# Nanobody edits against an MmcQ/YjbR family protein

A methionine on a helix dotted with glutamates marked the binding site on the target, an MmcQ/YjbR family DNA-binding protein from unclassified Acidobacteriota. Every structure and binding effect described here was computed, and none was tested experimentally.

Target sequence: MSPRNRVTFDTVREIGRQLPGVEAGTAYGSPMLRVNGRIFTGIAVNRQAEPDSLMVYVADFEQRDMLLEEDPDTYYVKPHYERAPVVLVRLSRVTREALEDLVRGAHRIVSRMPPARGRARKPAARRPRSLGRGSTRRP

Starting nanobody: DVQLQASGGGSVQAGGSLRLSCVASQNIDDFVYMGWYRQVPGSQRERVALIYGSRTYYAGSVEGRFTISRDNAKNSIYLQMNNLKPEDSAVYYCRARDPGNYWGQGTQVTVSS

In silico complex, binder last:
Amino acid sequence: MSPRNRVTFDTVREIGRQLPGVEAGTAYGSPMLRVNGRIFTGIAVNRQAEPDSLMVYVADFEQRDMLLEEDPDTYYVKPHYERAPVVLVRLSRVTREALEDLVRGAHRIVSRMPPARGRARKPAARRPRSLGRGSTRRP
Amino acid sequence: DVQLQASGGGSVQAGGSLRLSCVASQNIDDFVYMGWYRQVPGSQRERVALIYGSRTYYAGSVEGRFTISRDNAKNSIYLQMNNLKPEDSAVYYCRARDPGNYWGQGTQVTVSS
């Protein structure tokens, strides 16, 4: 039986230090990582999340469904998080290898998003509320 | 401007094997995931296999028969298809995500009874 390393948010910070442009900090009293001013992962703060859960951006809902199917003991989603391409990760169960893949993936996804504060290209937006987009409405 | 070129399709008898290749125009380490999808006329495109970091995922219908792999030096992913069945006949497409969404042209696989 392989030895298990305990994964914590310090593990997430260590992975993040290896990635370009990452800033560690807090949001709503919980630790998180930003790139280009946007949160790409952090300890989930919403009451629906279990304690010690990491919120992580994924490329799309297809990737989320794949993770949920492969390892439902580690990955889950709750209604608060359902509408954005994110997954909740139980840090007590995730392997370091899987965490590295997820954190690197989330960093890539968010670092390639348009800057959140640069969206004011038209006044009085008539667009659906979804124009607000993910990271600005997370934890 | 990412281009994906899929190849390796063909005709084979049931029980046979084929190997598909997909070459990307850039370093495949830059994608969040890559994978293979297939489509028969009149149906939606379905996921066959994905590769994401160090992990792989397979549709239940192909698990144990198909193997996805990659070669970073050649900017390529592959799909080794063994014990092929007539229901595996389809156009196979490779895909890459980064958050862009890129598809190859497709390669036909035909499995005869």

Numbering runs sequentially along each chain, without an antibody scheme. The site comprised a loop (Ala59, Asp60), an acidic helix around Met66, and a second helix bearing Asp101, Arg108, Ile109 and Arg112. Edits were made to the binder, and each mutant was compared with the parent, the best design up to that point.

## 1. Aspartate 98 to phenylalanine

Changing aspartate 98 to phenylalanine in CDR3 was predicted to destabilize the complex greatly. Asp98 had lain against the target's Arg112, forming a salt bridge and a backbone hydrogen bond with it. The mutant could not be placed reliably on the target, perhaps because nothing in this background compensated for the missing charge pair. The starting design remained the parent.

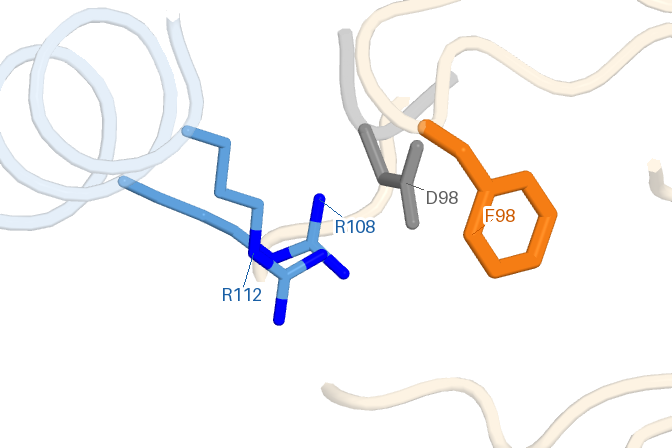
Aspartate 98 to phenylalanine near the target's Arg108 and Arg112, with the old side chain gray, the new one orange and target residues blue. The close-ups each come from a single predicted structure, whose polar contacts are dashed; only those that persist from model to model count as bonds in the text.

## 2. Glycine 53 to leucine

Carrying the edit of glycine 53 to leucine, the binder was expected to interact far more weakly than the parent. This CDR2 glycine had only grazed the target's Asp101, and the mutant yielded no dependable binding geometry. A bulky side chain may have crowded the loop, where neighboring Ser54 hydrogen-bonded to that same aspartate. Glycine stayed.

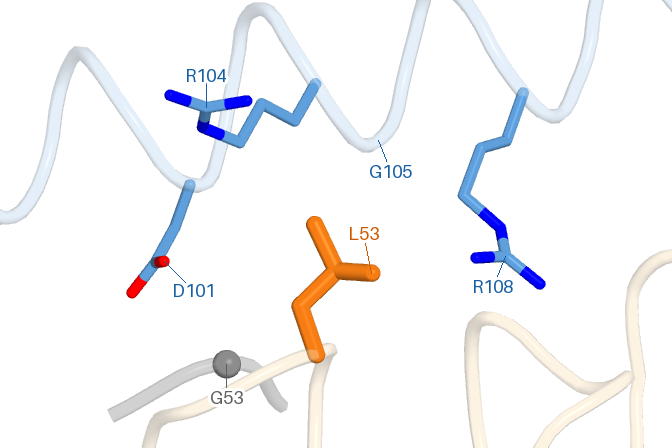
Glycine 53 to leucine beside the target's Asp101, Arg104, Gly105 and Arg108.

## 3. Glycine 53 to proline

The modeled effect of glycine 53 to proline on affinity was detrimental. Proline rested against the target's Asp101 more fully than glycine had, and the binder's Val32 reached Gly105 of the target. However, the binder's Tyr33 stopped packing against the target's Asp60. The rigid ring may have nudged the surrounding loops out of their preferred fit, and the edit was dropped.

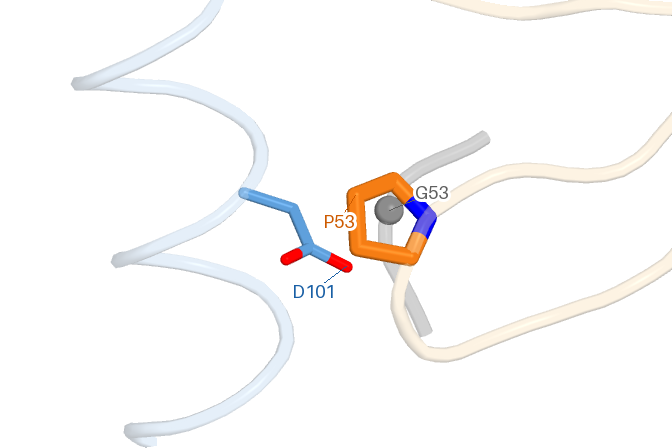
Glycine 53 to proline beside the target's Asp101.

## 4. Glycine 53 to asparagine

With glycine 53 changed to asparagine, predicted binding deteriorated sharply. Glycine's faint contact with the target's Asp101 gave way to a complex with no trustworthy arrangement. Since polar, hydrophobic and cyclic replacements had all fared worse, the position probably needed glycine's small size or backbone freedom. The parent was retained.

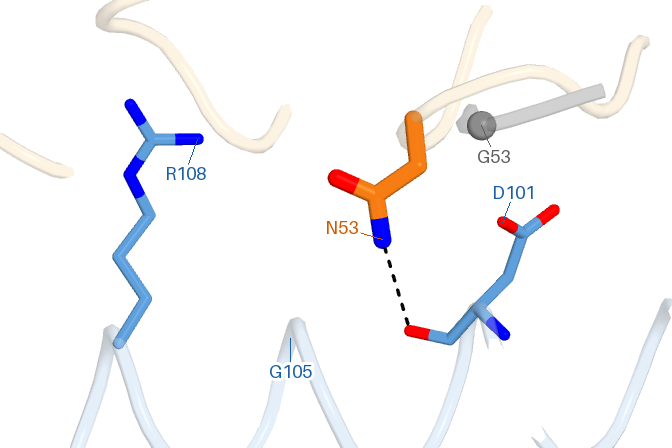
Glycine 53 to asparagine near the target's Asp101, Gly105 and Arg108.

## 5. Arginine 97 to tyrosine

The mutant with arginine 97 changed to tyrosine had much lower computed affinity than the parent. From CDR3, Arg97 had packed and formed a salt bridge with the target's Asp60, while hydrogen-bonding to the backbone of Ala59. No credible placement emerged for the mutant, consistent with this acidic loop needing a positive partner. Arginine was kept.

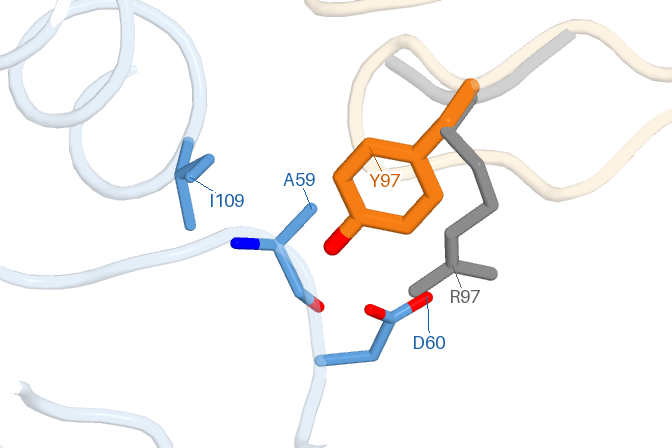
Arginine 97 to tyrosine, superimposed on the parent's pose, with the target's Ala59, Asp60 and Ile109.

## 6. Tyrosine 57 to tryptophan

With tyrosine 57 changed to tryptophan, the target was expected to be held about equally tightly. Tyr57 in CDR2 had covered the target's Met66 and Glu70 and hydrogen-bonded to the latter. Tryptophan preserved the Met66 contact and moved its other packing and its hydrogen bond to Glu69. Trading one glutamate for its neighbor appeared to be an even exchange, and the parent stood.

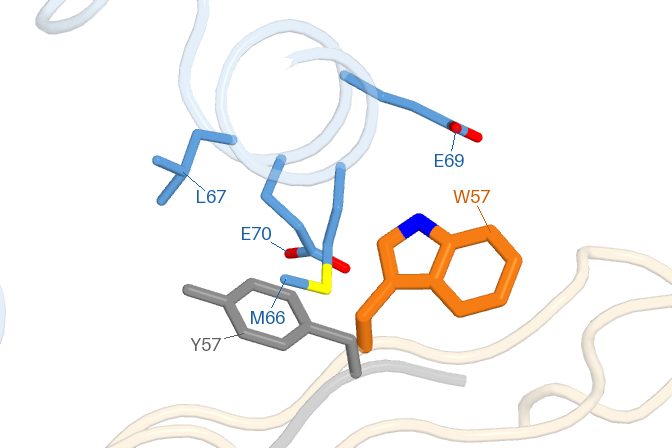
Tyrosine 57 to tryptophan with the target's Met66, Leu67, Glu69 and Glu70.

## 7. Aspartate 29 to glutamate and aspartate 98 to phenylalanine

Together, aspartate 29 to glutamate and aspartate 98 to phenylalanine were predicted to stabilize the complex. Position 29 in CDR1 merely brushed the target's Arg108 before and after. Phe98 gave up aspartate's bonds to Arg112 and settled against the target's Ala59 and Ile109, a nonpolar patch suited to an aromatic ring. The binder's Arg95 lost its salt bridge to the target's Asp60, and Arg97 lost its hydrogen bond to Ala59.

Phe98 alone had fared very poorly, so it apparently depended on Glu29, although the contacts did not show why. Glu29 was never tried alone. The double mutant became the parent.

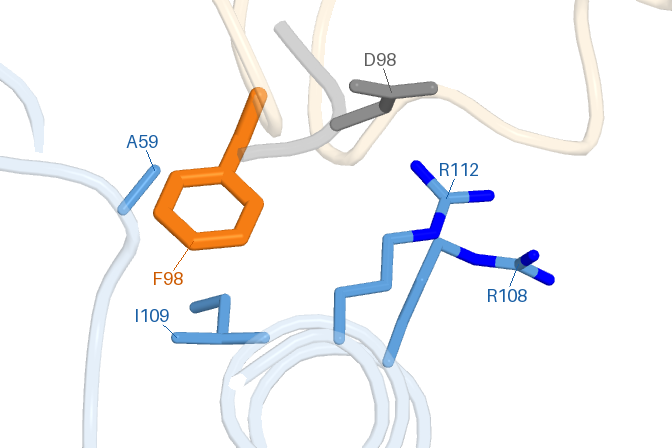
Aspartate 98 to phenylalanine with the target's Ala59, Arg108, Ile109 and Arg112.

## 8. Leucine 50 to threonine

Carrying the edit of leucine 50 to threonine, the binder formed a stronger modeled interaction than the parent. Both side chains at this CDR2 position rested on the target's Met66, so the contacts did not explain the gain. The shorter threonine may have accommodated the methionine more comfortably. The edit was carried forward.

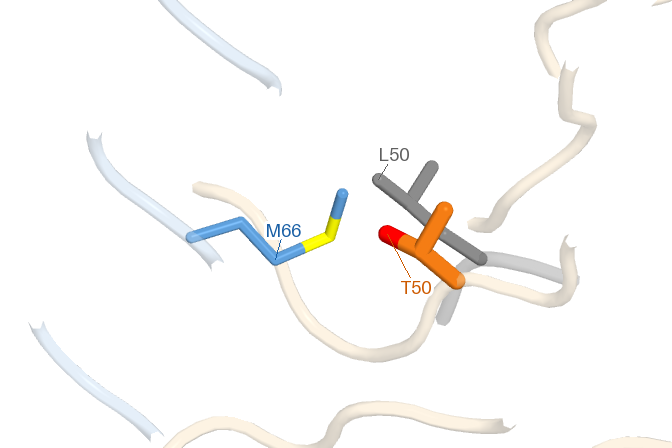
Leucine 50 to threonine against the target's Met66.

## 9. Tyrosine 33 to arginine and threonine 50 to valine

The expected effect of tyrosine 33 to arginine plus threonine 50 to valine was strongly detrimental. Tyr33 in CDR1 had spanned the target's Ala59, Asp60 and Gln63 and hydrogen-bonded to Asp60, while Thr50 had met Met66. The mutant's position on the target was left uncertain. Losing the aromatic ring was a plausible cause, as valine closely resembles threonine in shape, but the edits were not tested separately. Neither was kept.

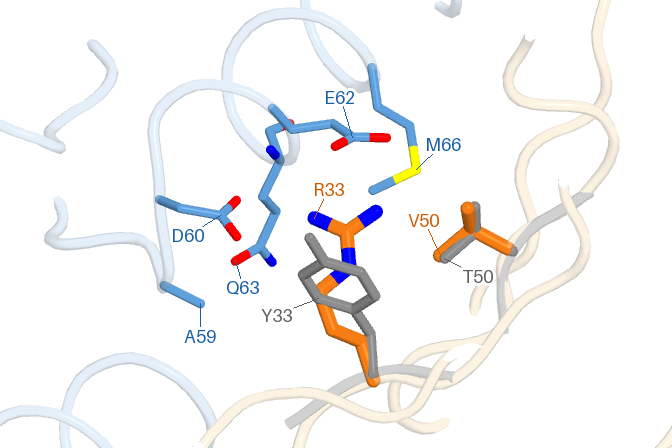
Tyrosine 33 to arginine and threonine 50 to valine, overlaid on the parent's pose, with the target's Ala59, Asp60, Glu62, Gln63 and Met66.

## 10. Tyrosine 52 to phenylalanine

After tyrosine 52 was changed to phenylalanine, predicted binding improved. Either ring at this CDR2 position lay against the target's Asp101 and Leu102, and the binder's Ser54 ceased packing against the target's Glu97. The tyrosine hydroxyl had made no hydrogen bond to the target, so removing it may have avoided burying an unpaired polar group. This mutant became the parent.

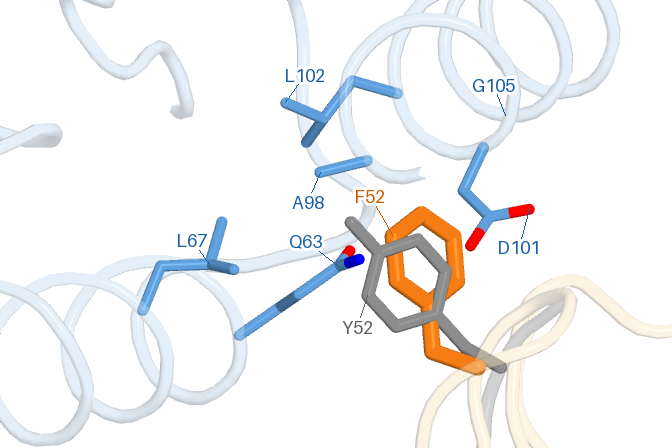
Tyrosine 52 to phenylalanine among the target's Gln63, Leu67, Ala98, Asp101, Leu102 and Gly105.

## 11. Glutamate 29 to aspartate

The mutant with glutamate 29 changed to aspartate showed a large decrease in computed affinity. Where glutamate had skimmed the target's Arg108, aspartate packed against it and formed a salt bridge. The binder's Phe31 also gained contact with the target's Asp101 and Arg104. However, Val32 left the target's Ala59, and Tyr33 abandoned Asp60 and hydrogen-bonded to Glu62 instead.

The new salt bridge seemed to come at the price of CDR1's hold on the target loop. As in the first mutant, Asp29 and Phe98 made a poor combination, and Glu29 stayed.

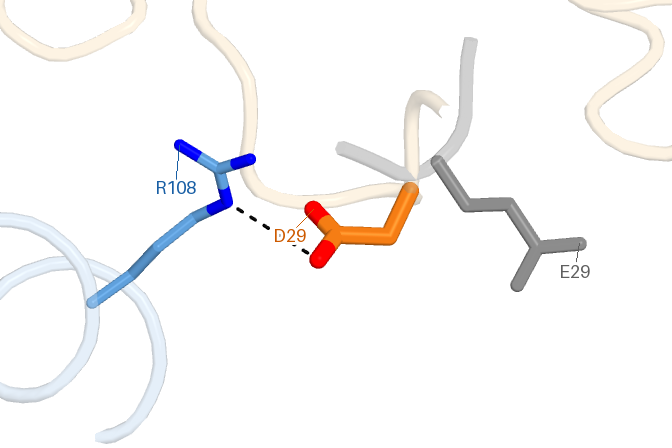
Glutamate 29 to aspartate beside the target's Arg108.

## 12. Tyrosine 57 to isoleucine

With tyrosine 57 changed to isoleucine, the target was predicted to be held more weakly. In this parent, Tyr57 covered the target's Met66, Leu67 and Glu70, whereas isoleucine missed Leu67. The binder's Phe52 moved onto Leu67 and away from the target's Asp101 and Leu102. New packing by the binder's Tyr33 and Ser54 apparently did not compensate, and tyrosine was retained.

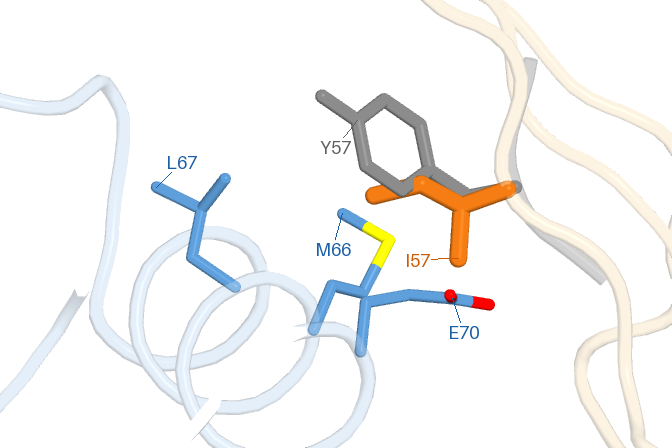
Tyrosine 57 to isoleucine with the target's Met66, Leu67 and Glu70.

## 13. Tyrosine 57 to tryptophan

On the current parent, tyrosine 57 to tryptophan was expected to destabilize the complex severely. Tryptophan again touched the target's Met66 and hydrogen-bonded to Glu69, but it lost Leu67 and Glu70, and the binder shifted. Its Val32 and Tyr33 left the target's Ala59, Tyr33 lost its hydrogen bond to Asp60, and its Asp30 approached the like-charged Asp101 of the target.

The same edit had been neutral earlier, suggesting that the intervening edits left less tolerance for a larger ring. It was not adopted.

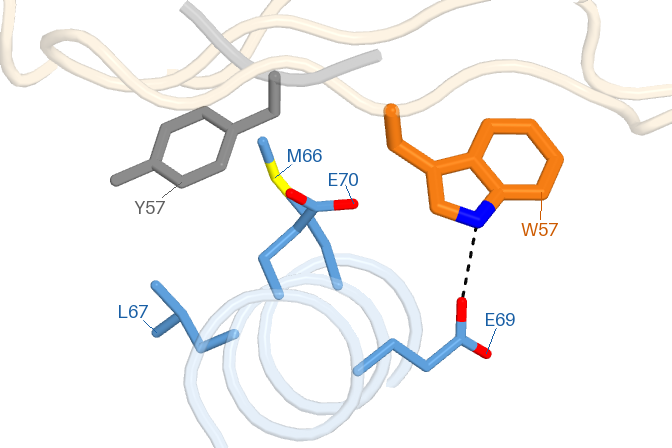
Tyrosine 57 to tryptophan near the target's Met66, Leu67, Glu69 and Glu70.

## 14. Arginine 97 to leucine

Carrying the edit of arginine 97 to leucine, the binder made a far weaker predicted interaction than the parent. Leucine packed against the target's Ala59 and Asp60 but could not reproduce the salt bridge to Asp60. The binder's Val32 and Tyr33 also lost Ala59, and the Tyr33 hydrogen bond to Asp60 disappeared. Both uncharged replacements had now fared very badly, pointing to the importance of the charge. Arg97 remained.

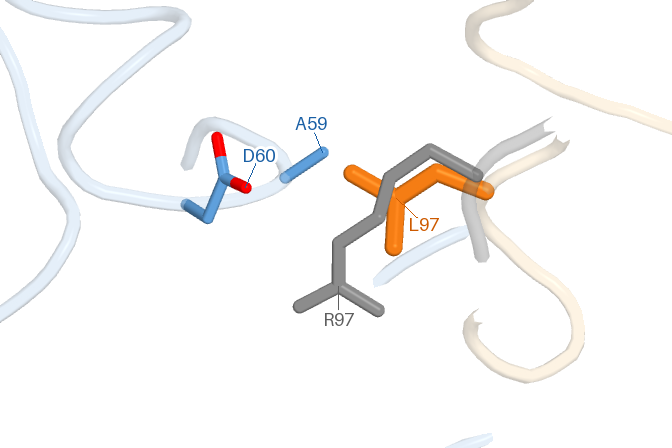
Arginine 97 to leucine against the target's Ala59 and Asp60.

## 15. Asparagine 101 to aspartate

The computed effect of changing the binder's asparagine 101 to aspartate was beneficial. Neither residue at this CDR3 position touched the target consistently, so the contacts offered no explanation. An indirect influence on loop shape or overall charge was possible. The edit was kept.

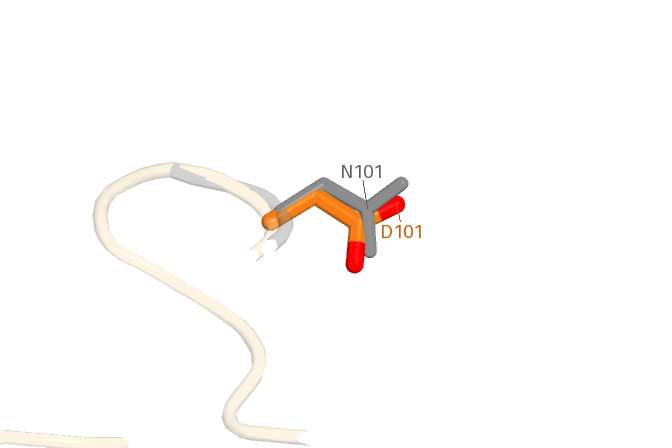
Asparagine 101 to aspartate on the binder, with no target residue near enough to be drawn.

## The best design

The last mutant was the best overall, with a confidently modeled interface and much better predicted binding than the starting nanobody. It carried Glu29, Thr50, Phe52, Phe98 and Asp101.

Final nanobody: DVQLQASGGGSVQAGGSLRLSCVASQNIEDFVYMGWYRQVPGSQRERVATIFGSRTYYAGSVEGRFTISRDNAKNSIYLQMNNLKPEDSAVYYCRARFPGDYWGQGTQVTVSS

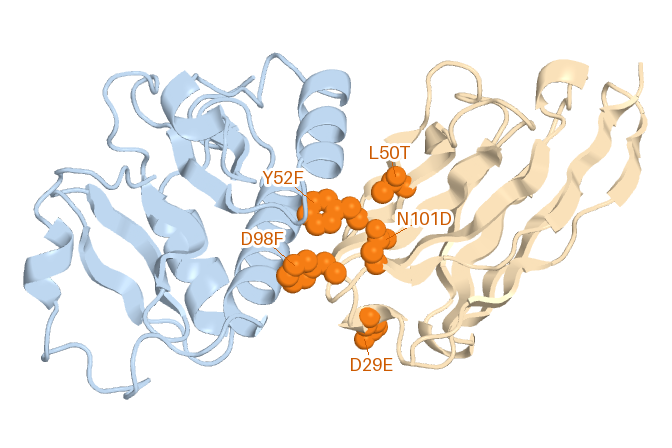
The final complex, with the target pale blue, the binder pale orange and side chains that differ from the start as orange spheres.

## What this target wants

At the target's Ala59 and Asp60 loop, the predictions favored a positive Arg97, with Val32 and Tyr33 packed alongside and Tyr33 hydrogen-bonded to Asp60. Aromatic Phe98 suited the patch formed by the target's Ala59, Ile109 and Arg112, provided that glutamate occupied binder position 29.

Around the target's Met66, the models preferred a small threonine at binder position 50 and a tyrosine at 57. Against the target's Asp101 and Leu102, they favored a nonpolar phenylalanine at 52, followed by glycine at 53. Away from the contacts, aspartate was preferred at binder position 101. The binder's Tyr37 and Arg95 engaged the target's Glu62, and its Arg47 paired with Glu69, although these positions were never varied.

The predictions argued against replacing Gly53, neutralizing position 97, pairing Asp29 with Phe98, or exchanging Tyr57 for isoleucine or tryptophan in the refined interface. New contacts, even a salt bridge, were not favored when they came with a weakened CDR1 grip on the target's Ala59 and Asp60.